# Fitting a helical minibinder to an MmcQ/YjbR family protein

The most distinctive residue of this site is one of its smallest: an alanine on a helix, around which the binder's side chains gather. It belongs to the target, an MmcQ/YjbR family DNA-binding protein from Microbacteriaceae.

Target sequence: MAVLDDVRALGAELERSYHAYVRGRLKFRVGQMVYVAFSLDEAVMGFAFPKEERAALVAGNPRKFQMPSESELRFNWVHADLAVLKPSEARELVVDAWRMVVPAKLARAYDLAHPTGPH

Starting 77-residue minibinder: MSERYYERRYRRLLEAAENAGDENLAFVFIQMVRVYRKIKPNPELEELAERAERGEASNEEIRRVVREAVEEAERSQ

All structures and outcomes here were computed, and none was measured.

That alanine, target A56, was initially covered by binder L13, F27, V28 and Q31. Alongside, arginines on the binder's first helix paired with target E53, E92 and D96. Each candidate was built on the running best.

## Candidate 1: E53→K and E74→R

Binder E53 and E74, on helices 3 and 4, had no lasting target contact. Following these charge reversals, the complex showed improved predicted binding, and both were kept. Neither new residue engaged the target, and binder R12 lost its salt bridge to target E92, so the contacts leave the gain unexplained.

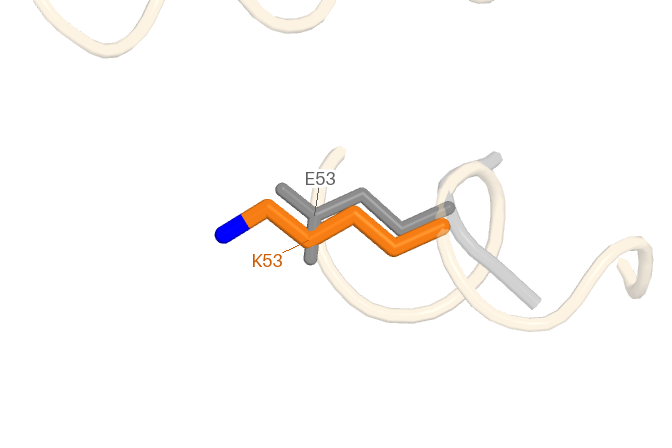
Binder E53→K, with the old side chain gray and the new one orange; target residues, blue in the close-ups, are too distant to appear. Here and below, any dashes link polar atoms that lie close in one sampled model; the discussion ignores those that don't recur across predictions.

## Candidate 2: R9→Y and Q31→D

On helix 1, R9 formed salt bridges with target E52 and E53; on helix 2, Q31 rested against target A56. After these edits, the target was predicted to be bound worse than by the running best. Y9 lay against target F49 and P50, while D31 approached target E53. Losing salt bridges and crowding like charges could each have hurt.

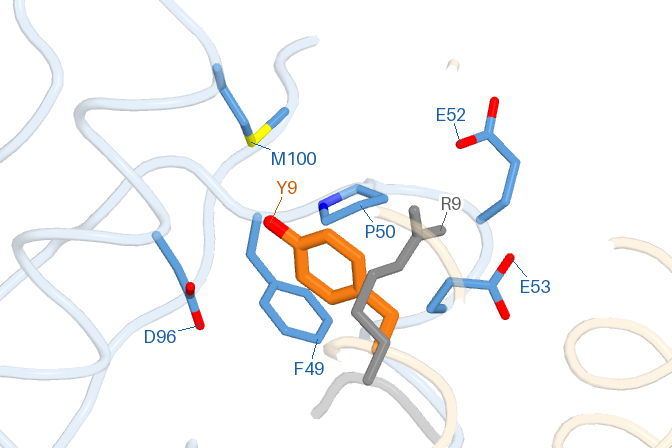
Binder R9→Y among target F49, P50, E52 and E53.

## Candidate 3: R8→D and E15→D

On helix 1, R8 paired with target D96, close to target R99, while E15 grazed target N61 and K64. This candidate fell far short of the running best in the predictions. It could not be placed reliably. An aspartate facing target D96 would plausibly turn attraction into repulsion, though that edit was not isolated.

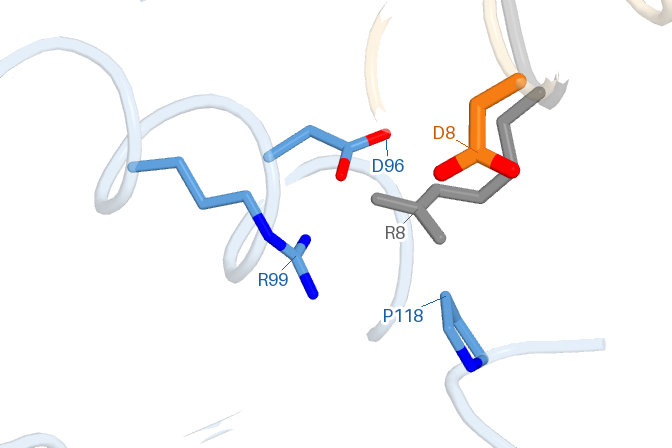
Binder R8→D laid onto the earlier pose, with target D96, R99 and P118.

## Candidate 4: A16→W

A16, on helix 1, lightly brushed target A56, L57 and G60. The tryptophan variant was predicted to engage the target far less strongly than the running best did. No dependable pose emerged. Target G60 lets the binder helix approach closely, probably leaving no room for an indole ring.

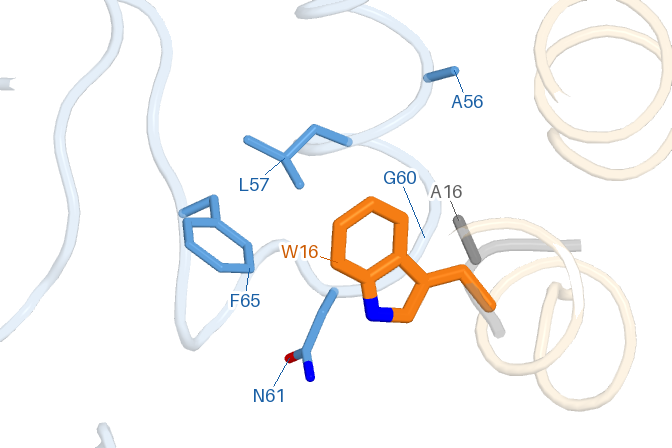
Binder A16→W beside target A56, L57, G60 and N61.

## Candidate 5: R12→Y

This edit replaced a helix 1 arginine that lay against target L93 and paired with target D96. What followed for modelled binding was impairment. Y12 contacted target L57, F65 and L93 and hydrogen-bonded to target E89. The broader contact apparently did not repay the loss of a positive charge beside an acidic patch.

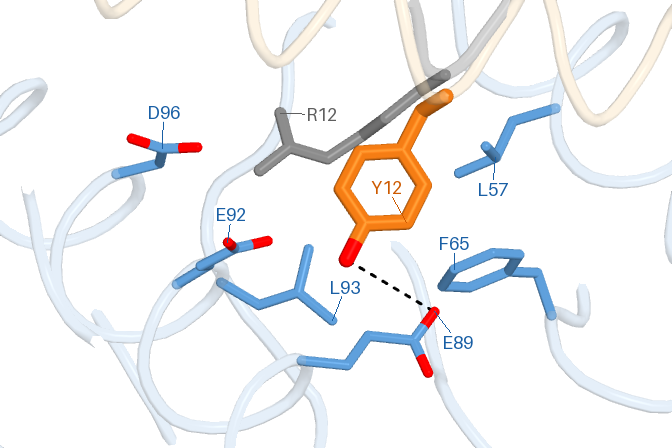
Binder R12→Y with target L57, F65, E89, L93 and D96.

## Candidate 6: R4→E

R4, early in helix 1, skimmed target D111 and the target loop from H114 to G117. The variant's predicted affinity was about the same, and the edit was not kept. E4 made no persistent contact, suggesting that the arginine's loose contacts had contributed little.

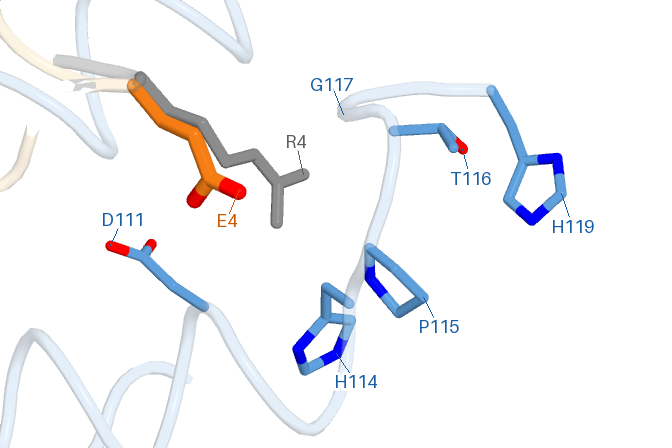
Binder R4→E near target D111, H114, P115 and T116.

## Candidate 7: Y5→N, L13→R, F27→Y and V28→Y

Y5 leaned on target D96. L13, F27 and V28 surrounded target A56, with L13 also reaching target E53 and F27 target A55. Following these edits, the complex showed severely impaired predicted binding. Its geometry was uncertain. Added charge and bulk probably disrupted the nonpolar cluster, but no single edit can be blamed.

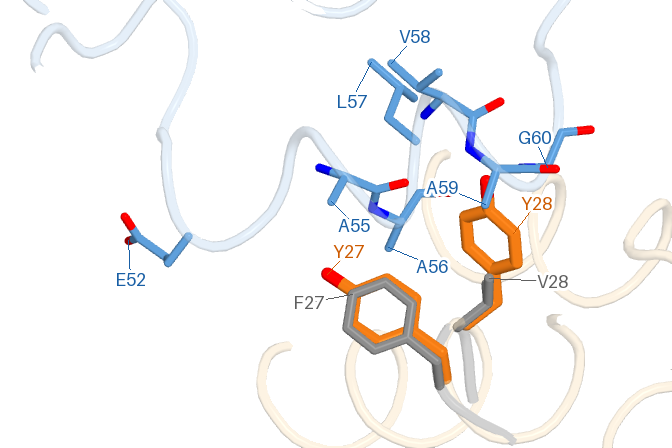
Binder F27→Y and V28→Y laid onto the earlier pose, with target A55, A56, A59 and G60.

## Candidate 8: F27→V

The ring of F27, on helix 2, covered target A55 and A56. With valine there, the target was expected to be bound far worse than by the running best. The binder found no convincing placement. Valine is probably too short to cover those alanines, and its branched side chain also suits a helix less well.

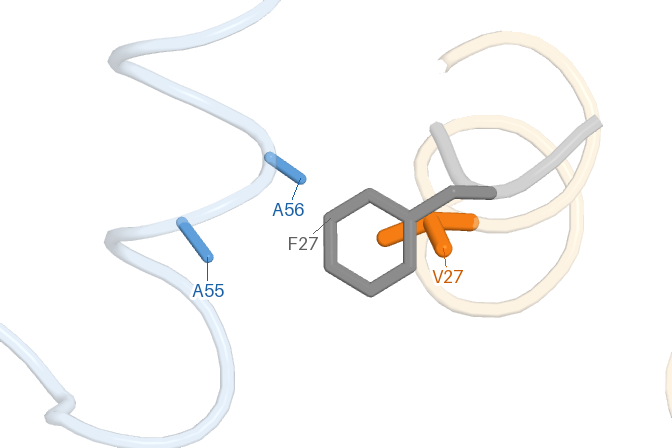
Binder F27→V opposite target A55 and A56.

## Candidate 9: Q31→T

Q31 sat a helical turn beyond binder F27, against target A56. With threonine, the binder outperformed the running best in predicted binding, and the edit was carried forward. T31 contacted both A56 and E53 of the target. A compact, neutral side chain seems to suit this boundary between nonpolar and acidic surface.

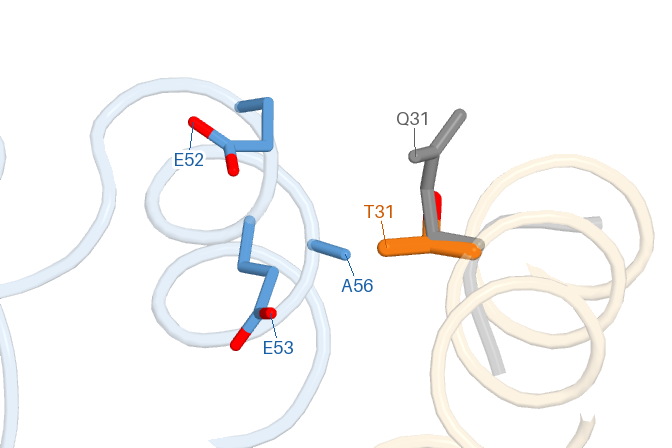
Binder Q31→T with target E52, E53 and A56.

## Candidate 10: E3→R and E7→L

Neither of these helix 1 glutamates held a steady target contact. The variant was modelled as engaging the target about as strongly as the running best did, and was set aside. R3 and L7 also stayed clear. Binder R12 regained its salt bridge to target E92, without evident benefit.

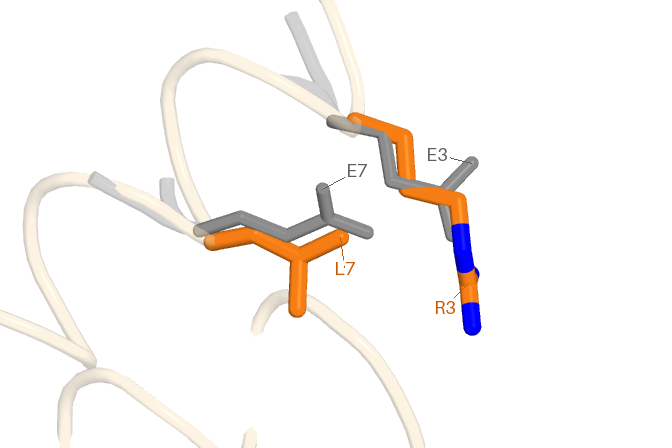
Binder E3→R and E7→L, with no target residue near enough to draw.

## Candidate 11: R8→W, R9→V, A16→N and N19→L

Along helix 1, R8 and R9 paired with target D96 and E53 respectively, A16 met target G60, and N19 grazed target G60 and N61. The predicted consequence of these edits was a large loss of binding. W8 contacted target F49, P50 and M100 and hydrogen-bonded to target D96. V9 met target P50 and E53, N16 met target L57 and G60, and L19 remained peripheral. The new packing probably could not replace the lost salt bridges, although crowding at binder position 16 may also have mattered.

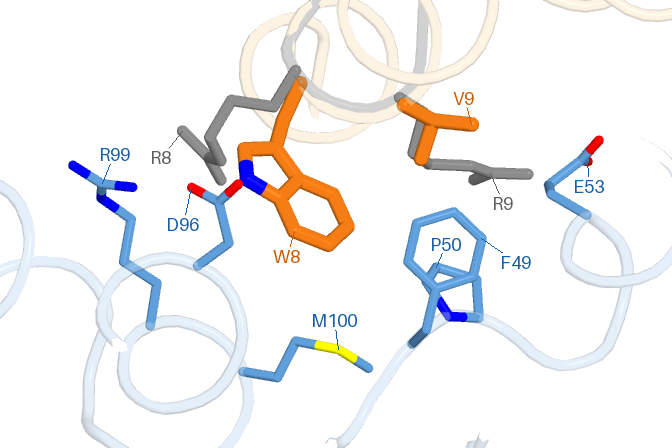
Binder R8→W and R9→V, with the old binder laid onto the new pose, near target F49, P50, E53, D96 and M100.

## Candidate 12: E44→R

E44, on helix 3, had no regular partner on the target. Computed affinity was essentially maintained, and the running best stood. R44 found no partner either, so added positive charge was apparently not enough by itself.

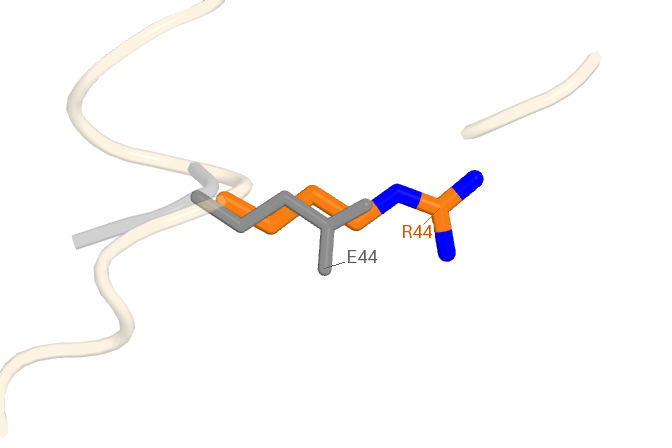
Binder E44→R, with no target residue within drawing range.

## Candidate 13: N24→D

N24, near the start of helix 2, rested on target A59. Following this edit, the complex showed much poorer predicted binding. The pose shifted, and D24 had no stable contact. Since the two side chains are similar in size, the likely cause was the new negative charge or the loss of the amide's hydrogen-bond donor.

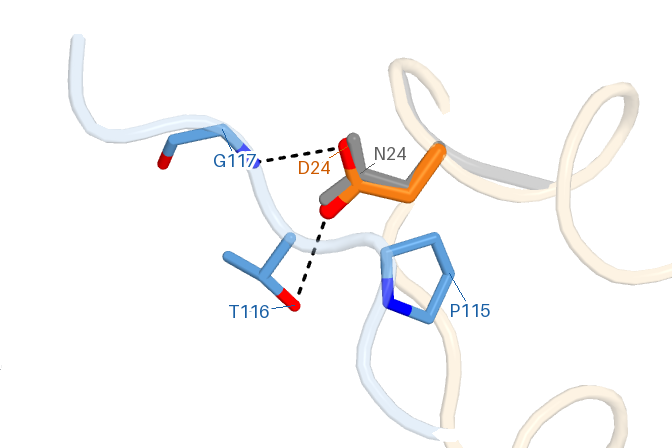
Binder N24→D, with the old binder laid onto the new pose, and target P115, T116 and G117.

## Candidate 14: V70→A

V70 lay on helix 4, outside the interface. After the edit, the target was predicted to be bound about as well as by the running best, which stayed in place. A70 likewise made no lasting contact, and the fold apparently tolerated the smaller residue.

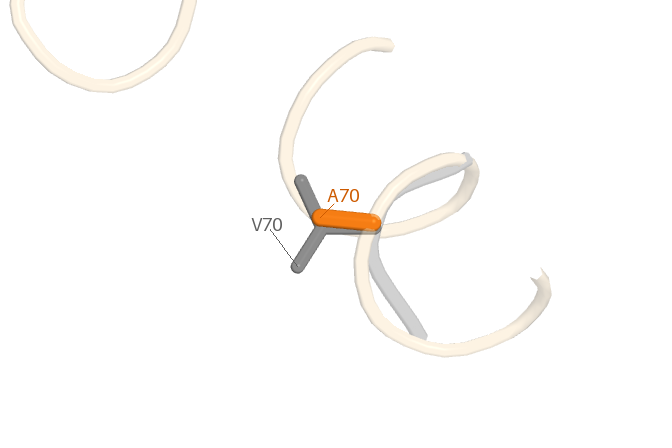
Binder V70→A, with no target residue close by.

## Candidate 15: R4→D, R9→Q, V28→L and V35→E

R4 hydrogen-bonded to the target backbone at D111 and P115, and R9 paired with target E53. On helix 2, V28 touched target A56 and V35 touched target E53. In the computed comparison, this binder badly underperformed the running best. No trustworthy pose remained. Removing a positive partner of target E53 while placing a glutamate beside it is one plausible cause among several.

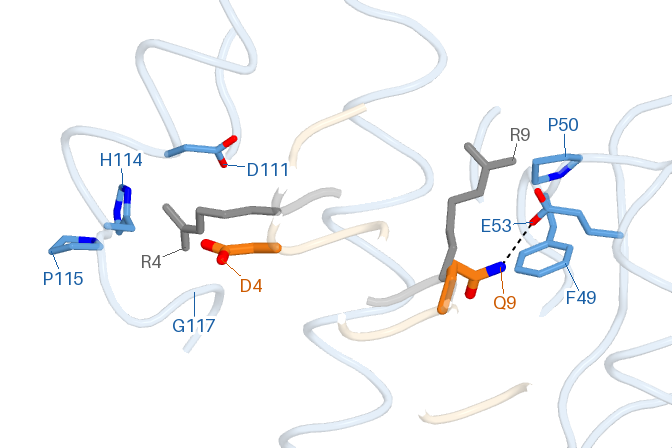
Binder R4→D and R9→Q with target P50, E53, D111 and P115.

## Candidate 16: E3→R, E23→K, R34→A and V65→A

R34, on helix 2, just reached target E52; binder E3, E23 and V65, on helices 1, 2 and 4, made no sustained contact. The variant was predicted to engage the target more strongly than the running best did, and all its edits were kept. None of the new residues held a target contact, but binder M1 settled against target M100 and binder R12 again paired with target E92. The gain may have been indirect and cannot be assigned to one edit.

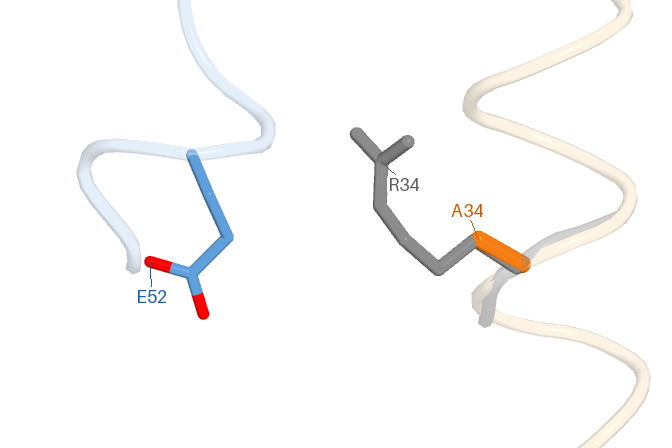
Binder R34→A beside target E52.

## Candidate 17: R8→I and V28→K

These edits replaced R8, which lay along target E92 and paired with target D96, and V28, which covered target A56. What followed for predicted binding was severe impairment. The binder's placement was unresolved. Either the missing salt bridge or a lysine forced into the nonpolar cluster could account for it.

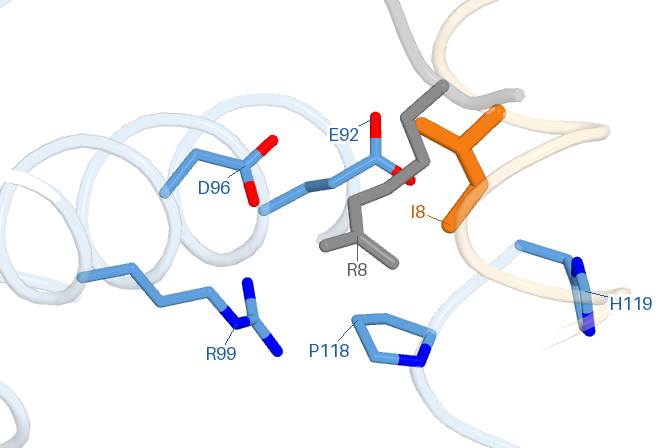
Binder R8→I laid onto the earlier pose, with target E92, D96 and R99.

## Candidate 18: R4→E, A16→E, T31→R and A65→L

R4 hydrogen-bonded to the target backbone at H114 and P115, A16 met target G60, and T31 met target E53 and A56. Binder A65 was outside the interface. The variant's expected affinity decreased sharply. There was no reliable pose to inspect. Because R4→E alone had been tolerated earlier, long, charged side chains at the close-fitting binder positions 16 and 31 are likelier causes.

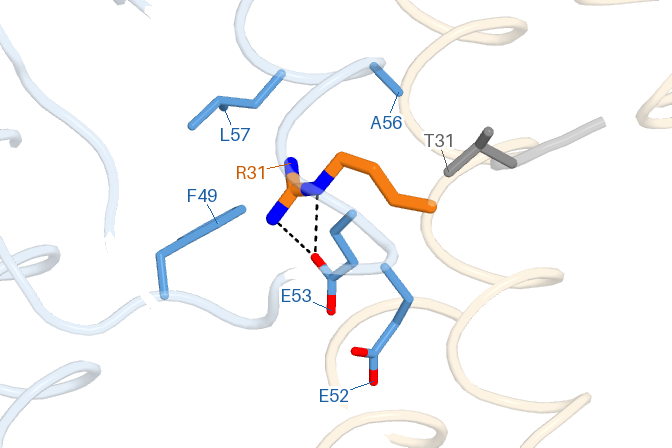
Binder T31→R among target F49, E52, E53, A56 and L57.

## The best design

Candidate 16 was the overall best, with predicted binding far better than the starting design's. It carried the binder edits E3→R, E23→K, Q31→T, R34→A, E53→K, V65→A and E74→R.

Final sequence: MSRRYYERRYRRLLEAAENAGDKNLAFVFITMVAVYRKIKPNPELEELAERAKRGEASNEEIRRAVREAVEEARRSQ

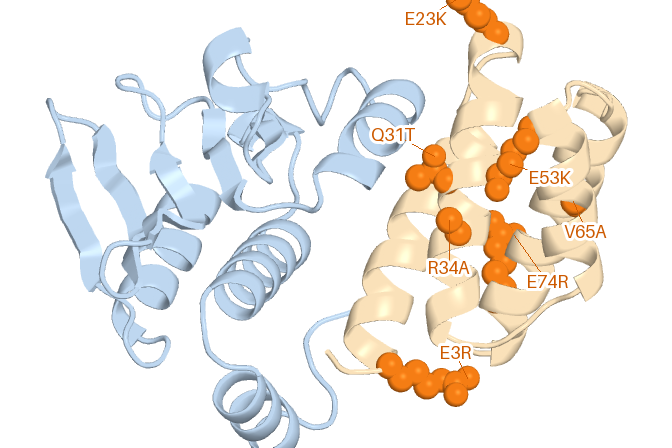
The final complex, with the target pale blue, the binder pale orange and side chains that differ from the start as orange spheres.

## What this target wants

The predictions favor a close-fitting, uncharged surface against the target helix from A55 to G60. On the binder, that means nonpolar L13 and V28, a large aromatic at 27, a small residue at 16, neutral asparagine at 24 and compact threonine at 31. Single edits support the choices at 16, 24, 27 and 31, whereas 13 and 28 were changed only alongside other positions.

They also favor binder arginines at 8, 9 and 12, facing target E53, E92 and D96. Every candidate that replaced one fared worse, even when it gained packing, though only R12 was tested alone. Binder R4 was more forgiving. Away from the interface, replacing glutamates with basic residues accompanied some gains but made no difference in other candidates.

The changes to avoid, on these predictions, are bulk at binder position 16, a short side chain at 27, aspartate at 24, charge in the cluster around target A56, and trading the arginines' salt bridges for extra packing.